# Mutating a minibinder against a PRELI-like domain

Our target is a PRELI-like family-domain-containing protein from Phyllosticta, or possibly one domain of it.

Target sequence: MKIFSTSHDFNYSWEEVSIANWRKYSPWNKKTPHVIAVDTLARHVDPETGILRTERLITCHQSAPKWLSSFLGGTEVSHVYETSYVDPRTKTVTMCSTNMTWADLLSVRETVVYKPCAAARNSKTTFEQTAQIVAMCGGWQKVKNSIEQFTVERFSQNAAKGREGFEMVLEMSRRVFAQERERLAQQVEAKL

The site is an exposed strand edge, the sheet face beside it and nearby loops. We approach it with a 64-residue minibinder.

Starting design: MKVRLVRIRYYVRKGDEYKILDIERERFEENFNDFEPYEVYFKYKPKYKGYEPYKTVKLEEEEI

This is the structural model for those sequences.
């Protein structure tokens, strides 16, 4: 098993982050061109807690090297299953993802948490990301360790691109809402 | 890049038991054939375990 862990602060409020997160796979994100479809499979608000639970299936072009892809079944497309929780009481967004493609041979489990930055609760959000990588194929432990190491290194590289992409989504989201606030203000003024 | 919004209804059955599953798809690639996610999704949903689709319907489709 290999573990990846990182933390980052975005200069956006938790409210801004929680809204923009719905668009993180959209064309606003120029760093995720490998995502080709997002399916929303379920969405439910718990009436007692107010927690919004959403299930999504993310479809991507396969990015693994051909030797690894051929070893694991030669697929052109990969699927990731994502469960998210938005808790307005604790101001926490939790994203749990797992690979569906090759799931019997290689497990990649990711958890992402967004919460207000303790040092600047109204203006900054702390992003925490962990991933667990387990190879169940390969026969020998040394081969399993090599597959896990390669996977964690690729995950780390993609995670950095993912943070850059989400920054683009955050900036676009802020711009769109600023334009809408200005439009509404002009409408109210015109009625006076 | 254009975004195509598709609402898809799956009619699924397990013997004499029938259910409906609605999905909302955002498609970012114009030439992507609509893959049916039902096999992947049903792996994760115990209430749909053993159900198989027998009819699939596109309810709505629009471009933004």
């Amino acid at each position: 098993m290999k573990i990846f862990s990182t933390s980052h602060d975005f200069n956006y409020s938790w409210e801004e982050v929680s809204i923009a997160n719905w668009r993180k796979y959209s064309p606003w994100n120029k760093k995720t061109p490998h995502v080709i479809a997002v399916d929303t499979l379920a969405r439910h608000v718990d009436p007692e807690t107010g927690i919004l639970r959403t299930e999504r299936l993310i479809t991507c072009h396969q990015s693994a090297p051909k030797w690894l892809s051929s070893f694991l079944g030669g697929t052109e497309v990969s699927h990731v299953y994502e469960t998210s929780y938005v808790d307005p009481r604790t101001k926490t967004v939790t994203m749990c993802s797992t690979n569906m493609t090759w799931a019997d041979l290689l497990s990649v489990r990711e958890t992402v948490v967004y919460k207000p930055c303790a040092a600047a609760r109204n203006s900054k959000t702390t992003f925490e990301q962990t991933a667990q990588i387990v190879a169940m194929c390969g026969g020998w432990q040394k081969v399993k360790n090599s597959i896990e190491q390669f996977t964690v290194e690729r995950f780390s590289q993609n995670a950095a691109k993912g943070r850059e992409g989400f920054e683009m989504v955050l900036e676009m989201s802020r711009r769109v809402f600023a334009q809408e606030r200005e439009r509404l203000a002009q409408q109210v003024e015109a009625k006076l | 890049m254009k975004v195509r919004l598709v609402r898809i209804r799956y009619y699924v059955r397990k013997g004499d038991e029938y259910k409906i599953l609605d999905i909302e798809r955002e498609r970012f690639e114009e030439n992507f054939n609509d893959f049916e996610p039902y096999e992947v999704y049903f792996k994760y949903k115990p209430k749909y375990k053993g159900y198989e689709p027998y009819k699939t319907v596109k309810l709505e489709e629009e471009e933004i």

The binder's second strand pairs with target Ile36, Val38 and Thr40, while its helix lies over target Leu41, Leu57 and His79. Every structure and binding effect here comes from computation, not measurement. Each candidate mutates the running best, initially this starting design, and is compared with it.

## R25K, F28W and V40S

With these mutations, the binder is predicted to bind about as strongly. Yet binder Lys25 loses arginine's salt bridge to target Asp39, Trp28 only grazes target Ile36 and Ala37, and Ser40 gives up packing on target Leu57 and His79. These losses leave the outcome unexplained, and we keep the starting design.

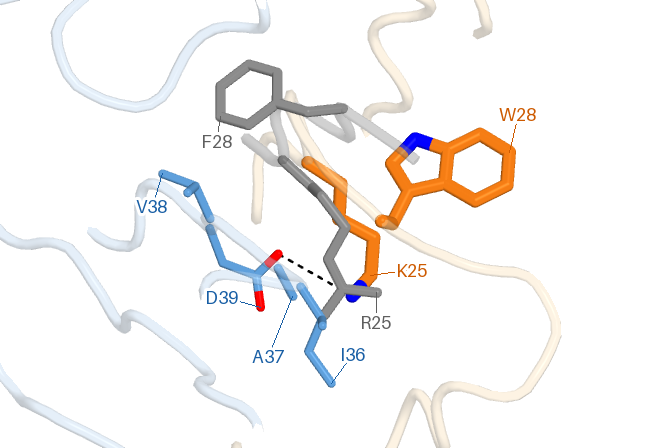
F28W and R25K near target Ile36 to Asp39, overlaid on the new pose, with old side chains gray, new ones orange and target residues blue. Each close-up shows one of several predicted models, with close polar atoms joined by dashes; the text follows the consensus of the predictions, so the two can differ.

## Y41F

Predicted binding with Y41F holds, and the running best stands. Either ring rests on target Leu41, so the hydroxyl seems dispensable at this stage.

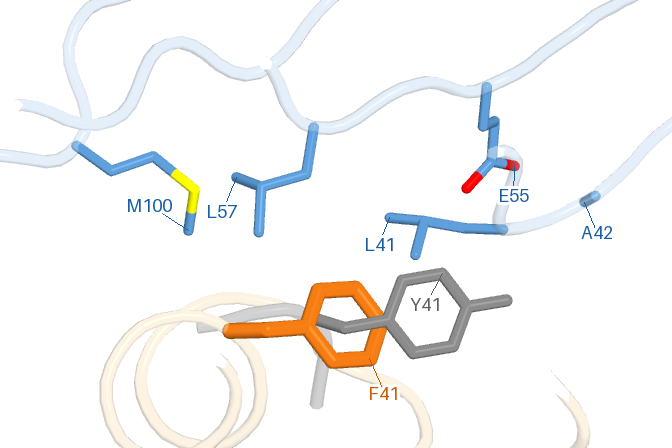
Y41F with target Leu41, Glu55, Leu57 and Met100.

## I23D, E24K and R27A

Here we compute far weaker binding, with no reliable pose. Binder Ile23 normally covers target Leu41, Glu24 pairs backbones with target Thr40, and Arg27 makes little contact. Aspartate beside a leucine is a plausible culprit, though we cannot separate the mutations.

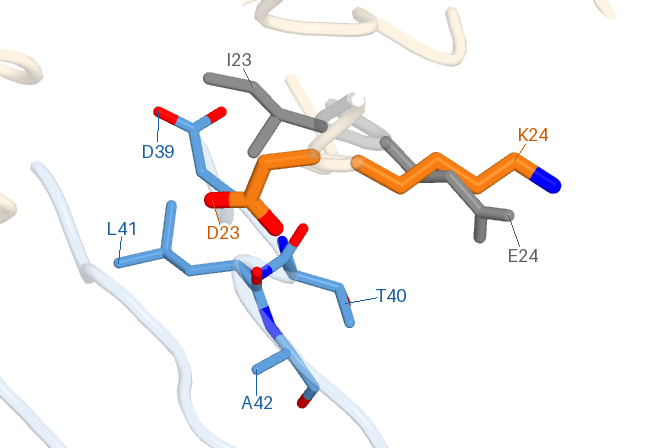
I23D and E24K on the earlier pose, near target Asp39 to Ala42.

## R25Y

In the prediction, R25Y appears to compromise binding severely. The binder no longer docks convincingly. Tyrosine cannot replace arginine's salt bridge to target Asp39, which suggests that positive charge matters here.

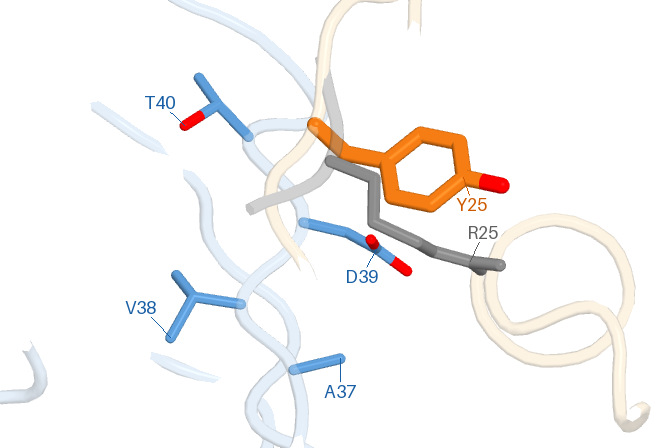
R25Y on the earlier pose, near target Ala37 to Thr40.

## E26D, E29R and Y41L

Make these mutations, and we expect the binder to bind less strongly. Binder Asp26 keeps the backbone bond to target Val38, and Leu41 packs against target Leu41 and Met100. But binder Arg29 swaps a hydrogen bond with target His61 for one to the Pro33 backbone, and binder Lys45 loses its salt bridge to target Glu55, perhaps the costlier change.

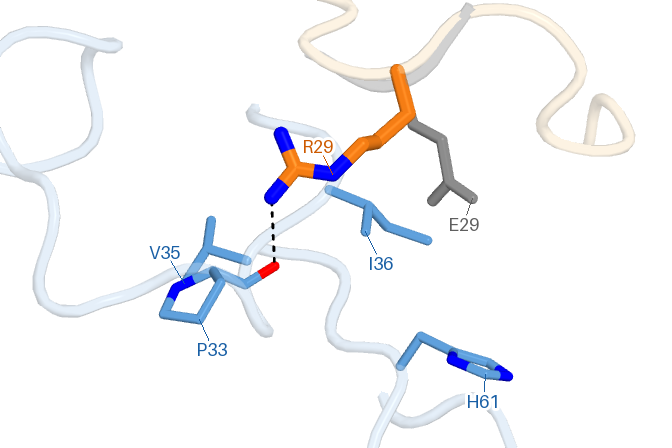
E29R with target Pro33, Val35, Ile36 and His61.

## E29I

Modelled binding with E29I stays about level, so we leave it behind. Isoleucine loses the hydrogen bond to target His61, but still packs on target Ile36 and gains a backbone bond there, possibly an even trade.

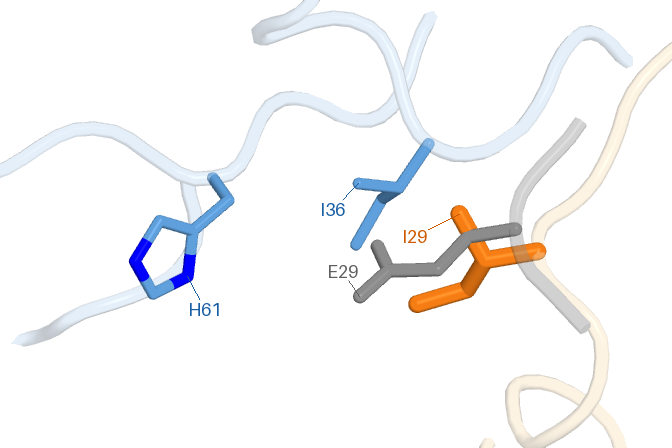
E29I with target Ile36 and His61.

## K45D

The computed result for K45D is much weaker binding, without a dependable pose. Binder Lys45 sits near target Arg53, a like charge, while pairing with target Glu55. That pairing apparently matters more, and aspartate would turn it into repulsion.

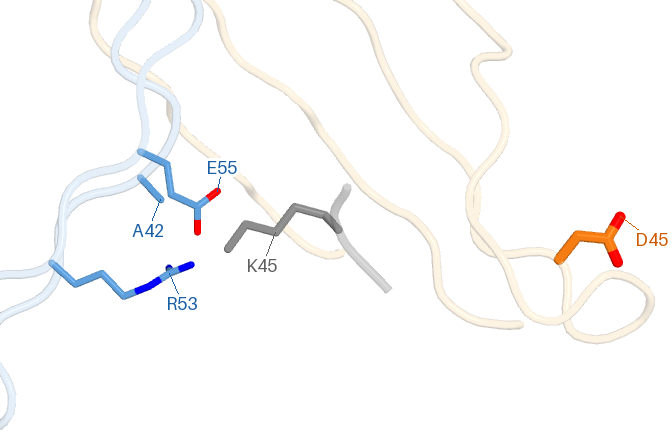
K45D on the earlier pose, with target Ala42, Arg53 and Glu55.

## R25E, R27I and E29R

This trio appears to damage predicted binding badly. No credible pose emerges. Binder Glu25 would repel target Asp39, a likely cause, though the loss of Glu29's bond to target His61 or of the lightly engaged Arg27 may contribute.

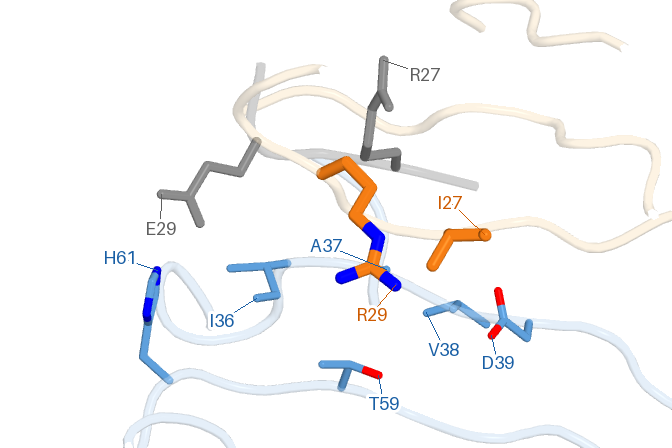
R27I and E29R on the earlier pose, near target Ile36 to Asp39, Thr59 and His61.

## V3T, R25I and E26P

Mutated this way, the binder is predicted to bind far less strongly, and its placement is uncertain. Threonine brings polarity to the contact with target Pro27, and isoleucine removes the charge facing target Asp39. Proline, lacking an amide hydrogen, probably disturbs pairing with target Val38.

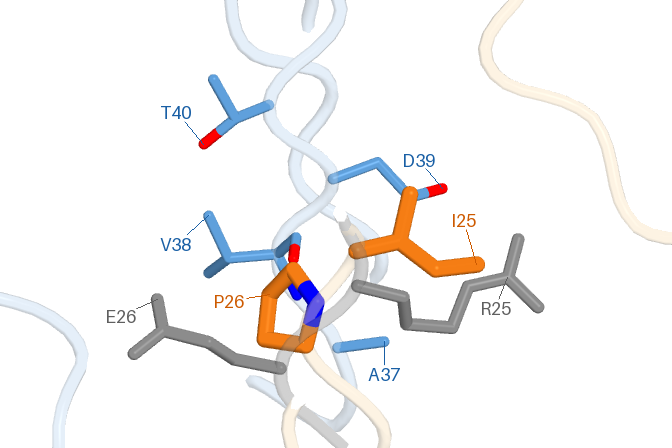
R25I and E26P on the earlier pose, near target Ala37 to Thr40.

## E24D, F28A and Y41A

Expected binding with these mutations worsens sharply, leaving no trustworthy pose. The alanines remove binder rings that cover target Pro27, Val35, Ile36 and Leu41. Aspartate, a poor strand former, may also loosen pairing with target Thr40.

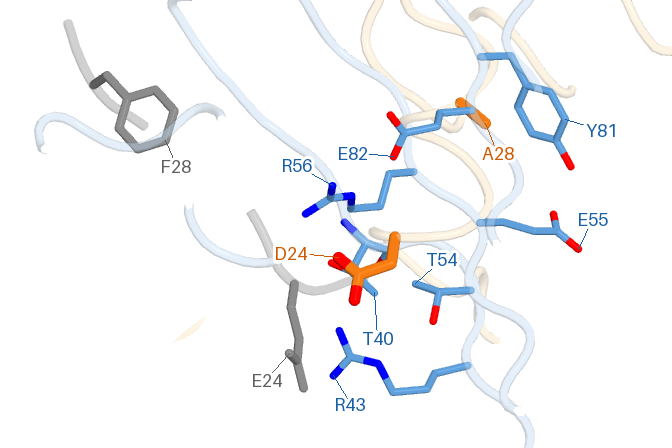
E24D and F28A on the earlier pose, with target residues including Thr40, Glu55 and Tyr81.

## R27E

For R27E we compute essentially unaltered binding, and the running best remains. Both side chains merely brush target Ile36 and Ala37, probably why reversing the charge matters so little.

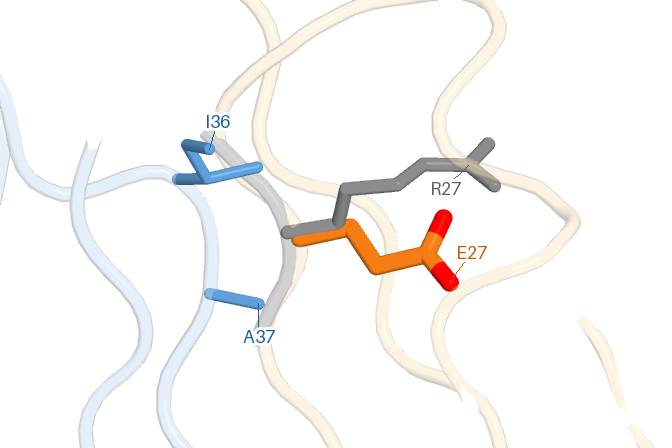
R27E with target Ile36 and Ala37.

## I23Q, E29K and F32M

In the model, this combination appears to undermine binding greatly. No pose is convincing. The original side chains touch target Leu41, His61 and Ile36 respectively, so several contacts may weaken together. Again, binder position 23 has turned polar.

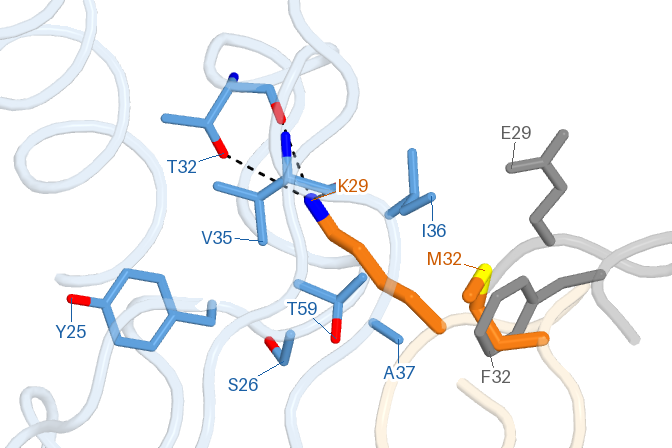
E29K and F32M near target Val35 to Ala37 and Thr59.

## R25Y, P37R and Y41L

Given these mutations, the binder is expected to bind less strongly. Binder Tyr25 touches target Asp39 without a salt bridge, and Leu41 meets target Leu41 and Met100. Binder Arg37, replacing a scarcely engaged proline, now pairs with Asp39 and hydrogen-bonds to target Thr59. That may explain why a pose survives, unlike with R25Y alone.

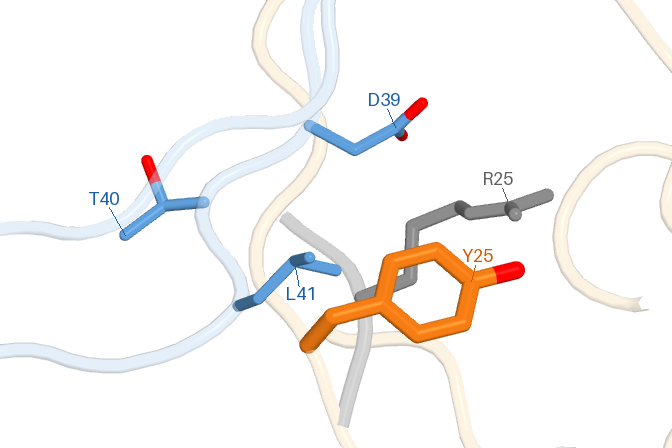
R25Y overlaid on the new pose, with target Asp39 to Leu41.

## L21E

Predicted binding with L21E holds, and we do not carry it forward. The leucine only skims target Leu41 and the glutamate makes no lasting contact, so this position looks peripheral.

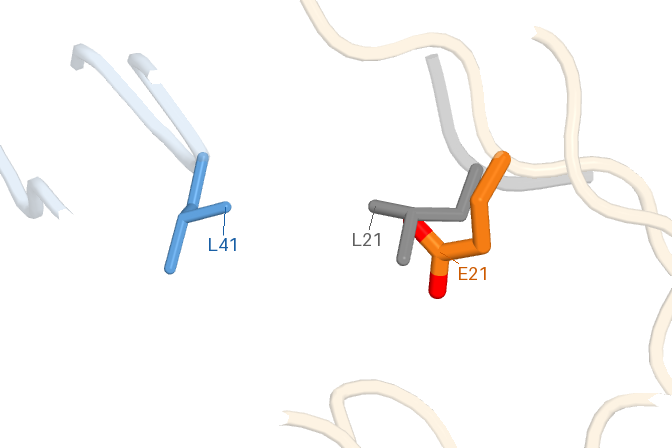
L21E with target Leu41.

## M1Y, I23N and F28A

The computation gives far weaker binding for this set, with no secure pose. Binder Met1 and Phe28 normally meet target Pro27, and Ile23 covers target Leu41. Losing nonpolar contact at both ends of the paired strand is a reasonable explanation.

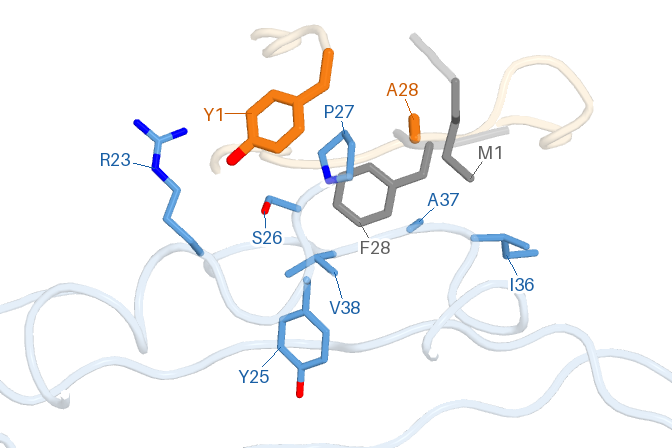
M1Y and F28A near target Tyr25 to Pro27 and Ile36 to Val38.

## F28Y

By prediction, F28Y appears to boost binding, and this candidate becomes the running best. Tyrosine keeps phenylalanine's packing on target Ser26, Pro27, Val35, Ile36 and Val38, and its backbone bond to Ile36, though not its contact with Tyr25. Elsewhere, binder Glu26 gains a salt bridge to target Arg23, and binder Tyr38 settles against target Leu57 and Thr59. The benefit may therefore come from a shift in seating.

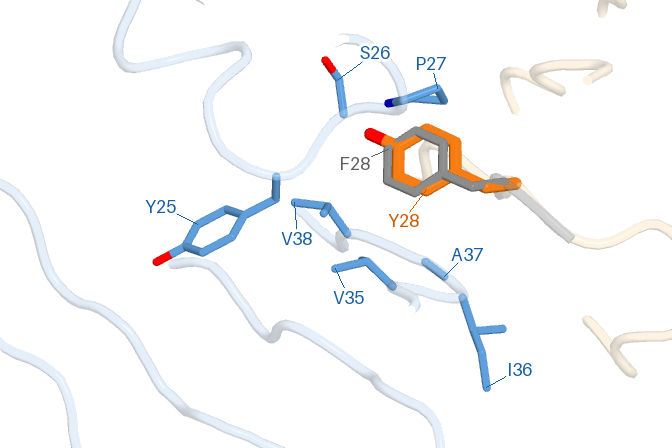
F28Y with target Tyr25 to Pro27 and Val35 to Val38.

## F32L, K49R and V57S

Add these to F28Y, and the binder is predicted to bind more strongly, making a new running best. Binder Leu32 touches target Ile36 as phenylalanine did, while positions 49 and 57 have no stable target contact before or after. The helix seems to resettle: binder Glu36 hydrogen-bonds to target His79 and Pro37 meets target Asp39, while binder Tyr38 loses its packing. No single mutation can take the credit.

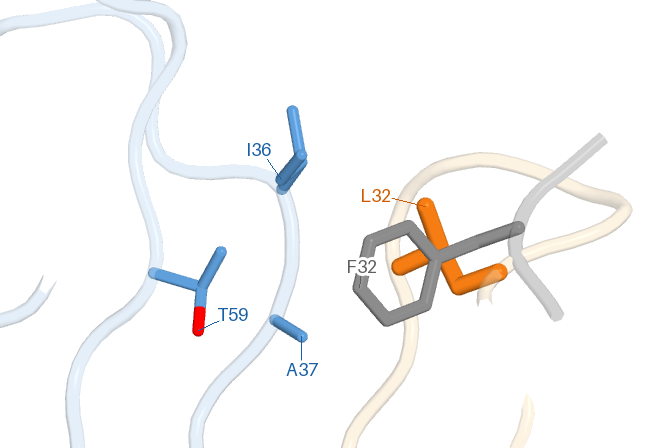
F32L with target Ile36, Ala37 and Thr59.

## V3F

Modelled binding with V3F worsens, so we keep valine. Both residues contact target Pro27, but the larger ring may displace the helix. Binder Phe35 and Tyr44 gain packing, while Glu36 loses target His79 and Phe42 loses target Leu41.

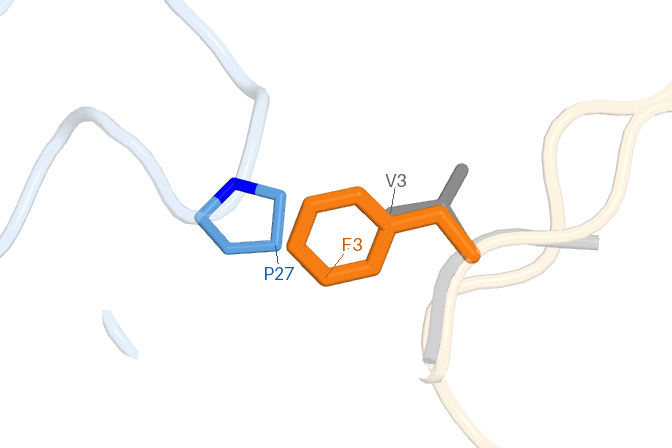
V3F with target Pro27.

## The design and what its target asks for

The best design carries F28Y, F32L, K49R and V57S. Its predicted binding is far better than the starting design's, and its modelled interface is confident.

Final design: MKVRLVRIRYYVRKGDEYKILDIERERYEENLNDFEPYEVYFKYKPKYRGYEPYKTSKLEEEEI

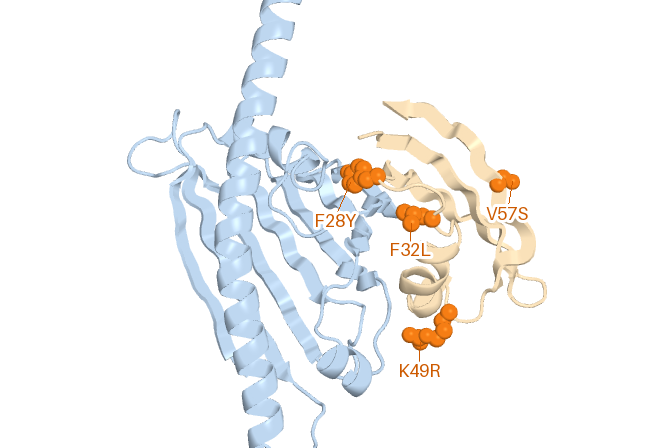
The final complex, with the target pale blue, the binder pale orange and mutated side chains as orange spheres.

The predictions favor a strand whose backbone at binder positions 24, 26 and 28 pairs with target Thr40, Val38 and Ile36. They favor tyrosine at 28 and a compact valine at 3, both against target Pro27, and positive charges at 25 and 45, facing target Asp39 and Glu55.

Around target Leu41, the favored design places binder Ile23, Tyr41 and Phe42, with Tyr41 now also hydrogen-bonding to target Glu55 and Tyr81. Binder Leu32 covers target Ile36, while Glu36 and Val40 meet target His79. Binder positions 21 and 27 look tolerant, and 29 accepts isoleucine.

The predictions disfavor aspartate at binder position 45, tyrosine at 25 and phenylalanine at 3. Polar residues at 23, proline at 26, alanine at 28 and leucine at 41 also look worth avoiding, though that evidence comes only from combined mutations.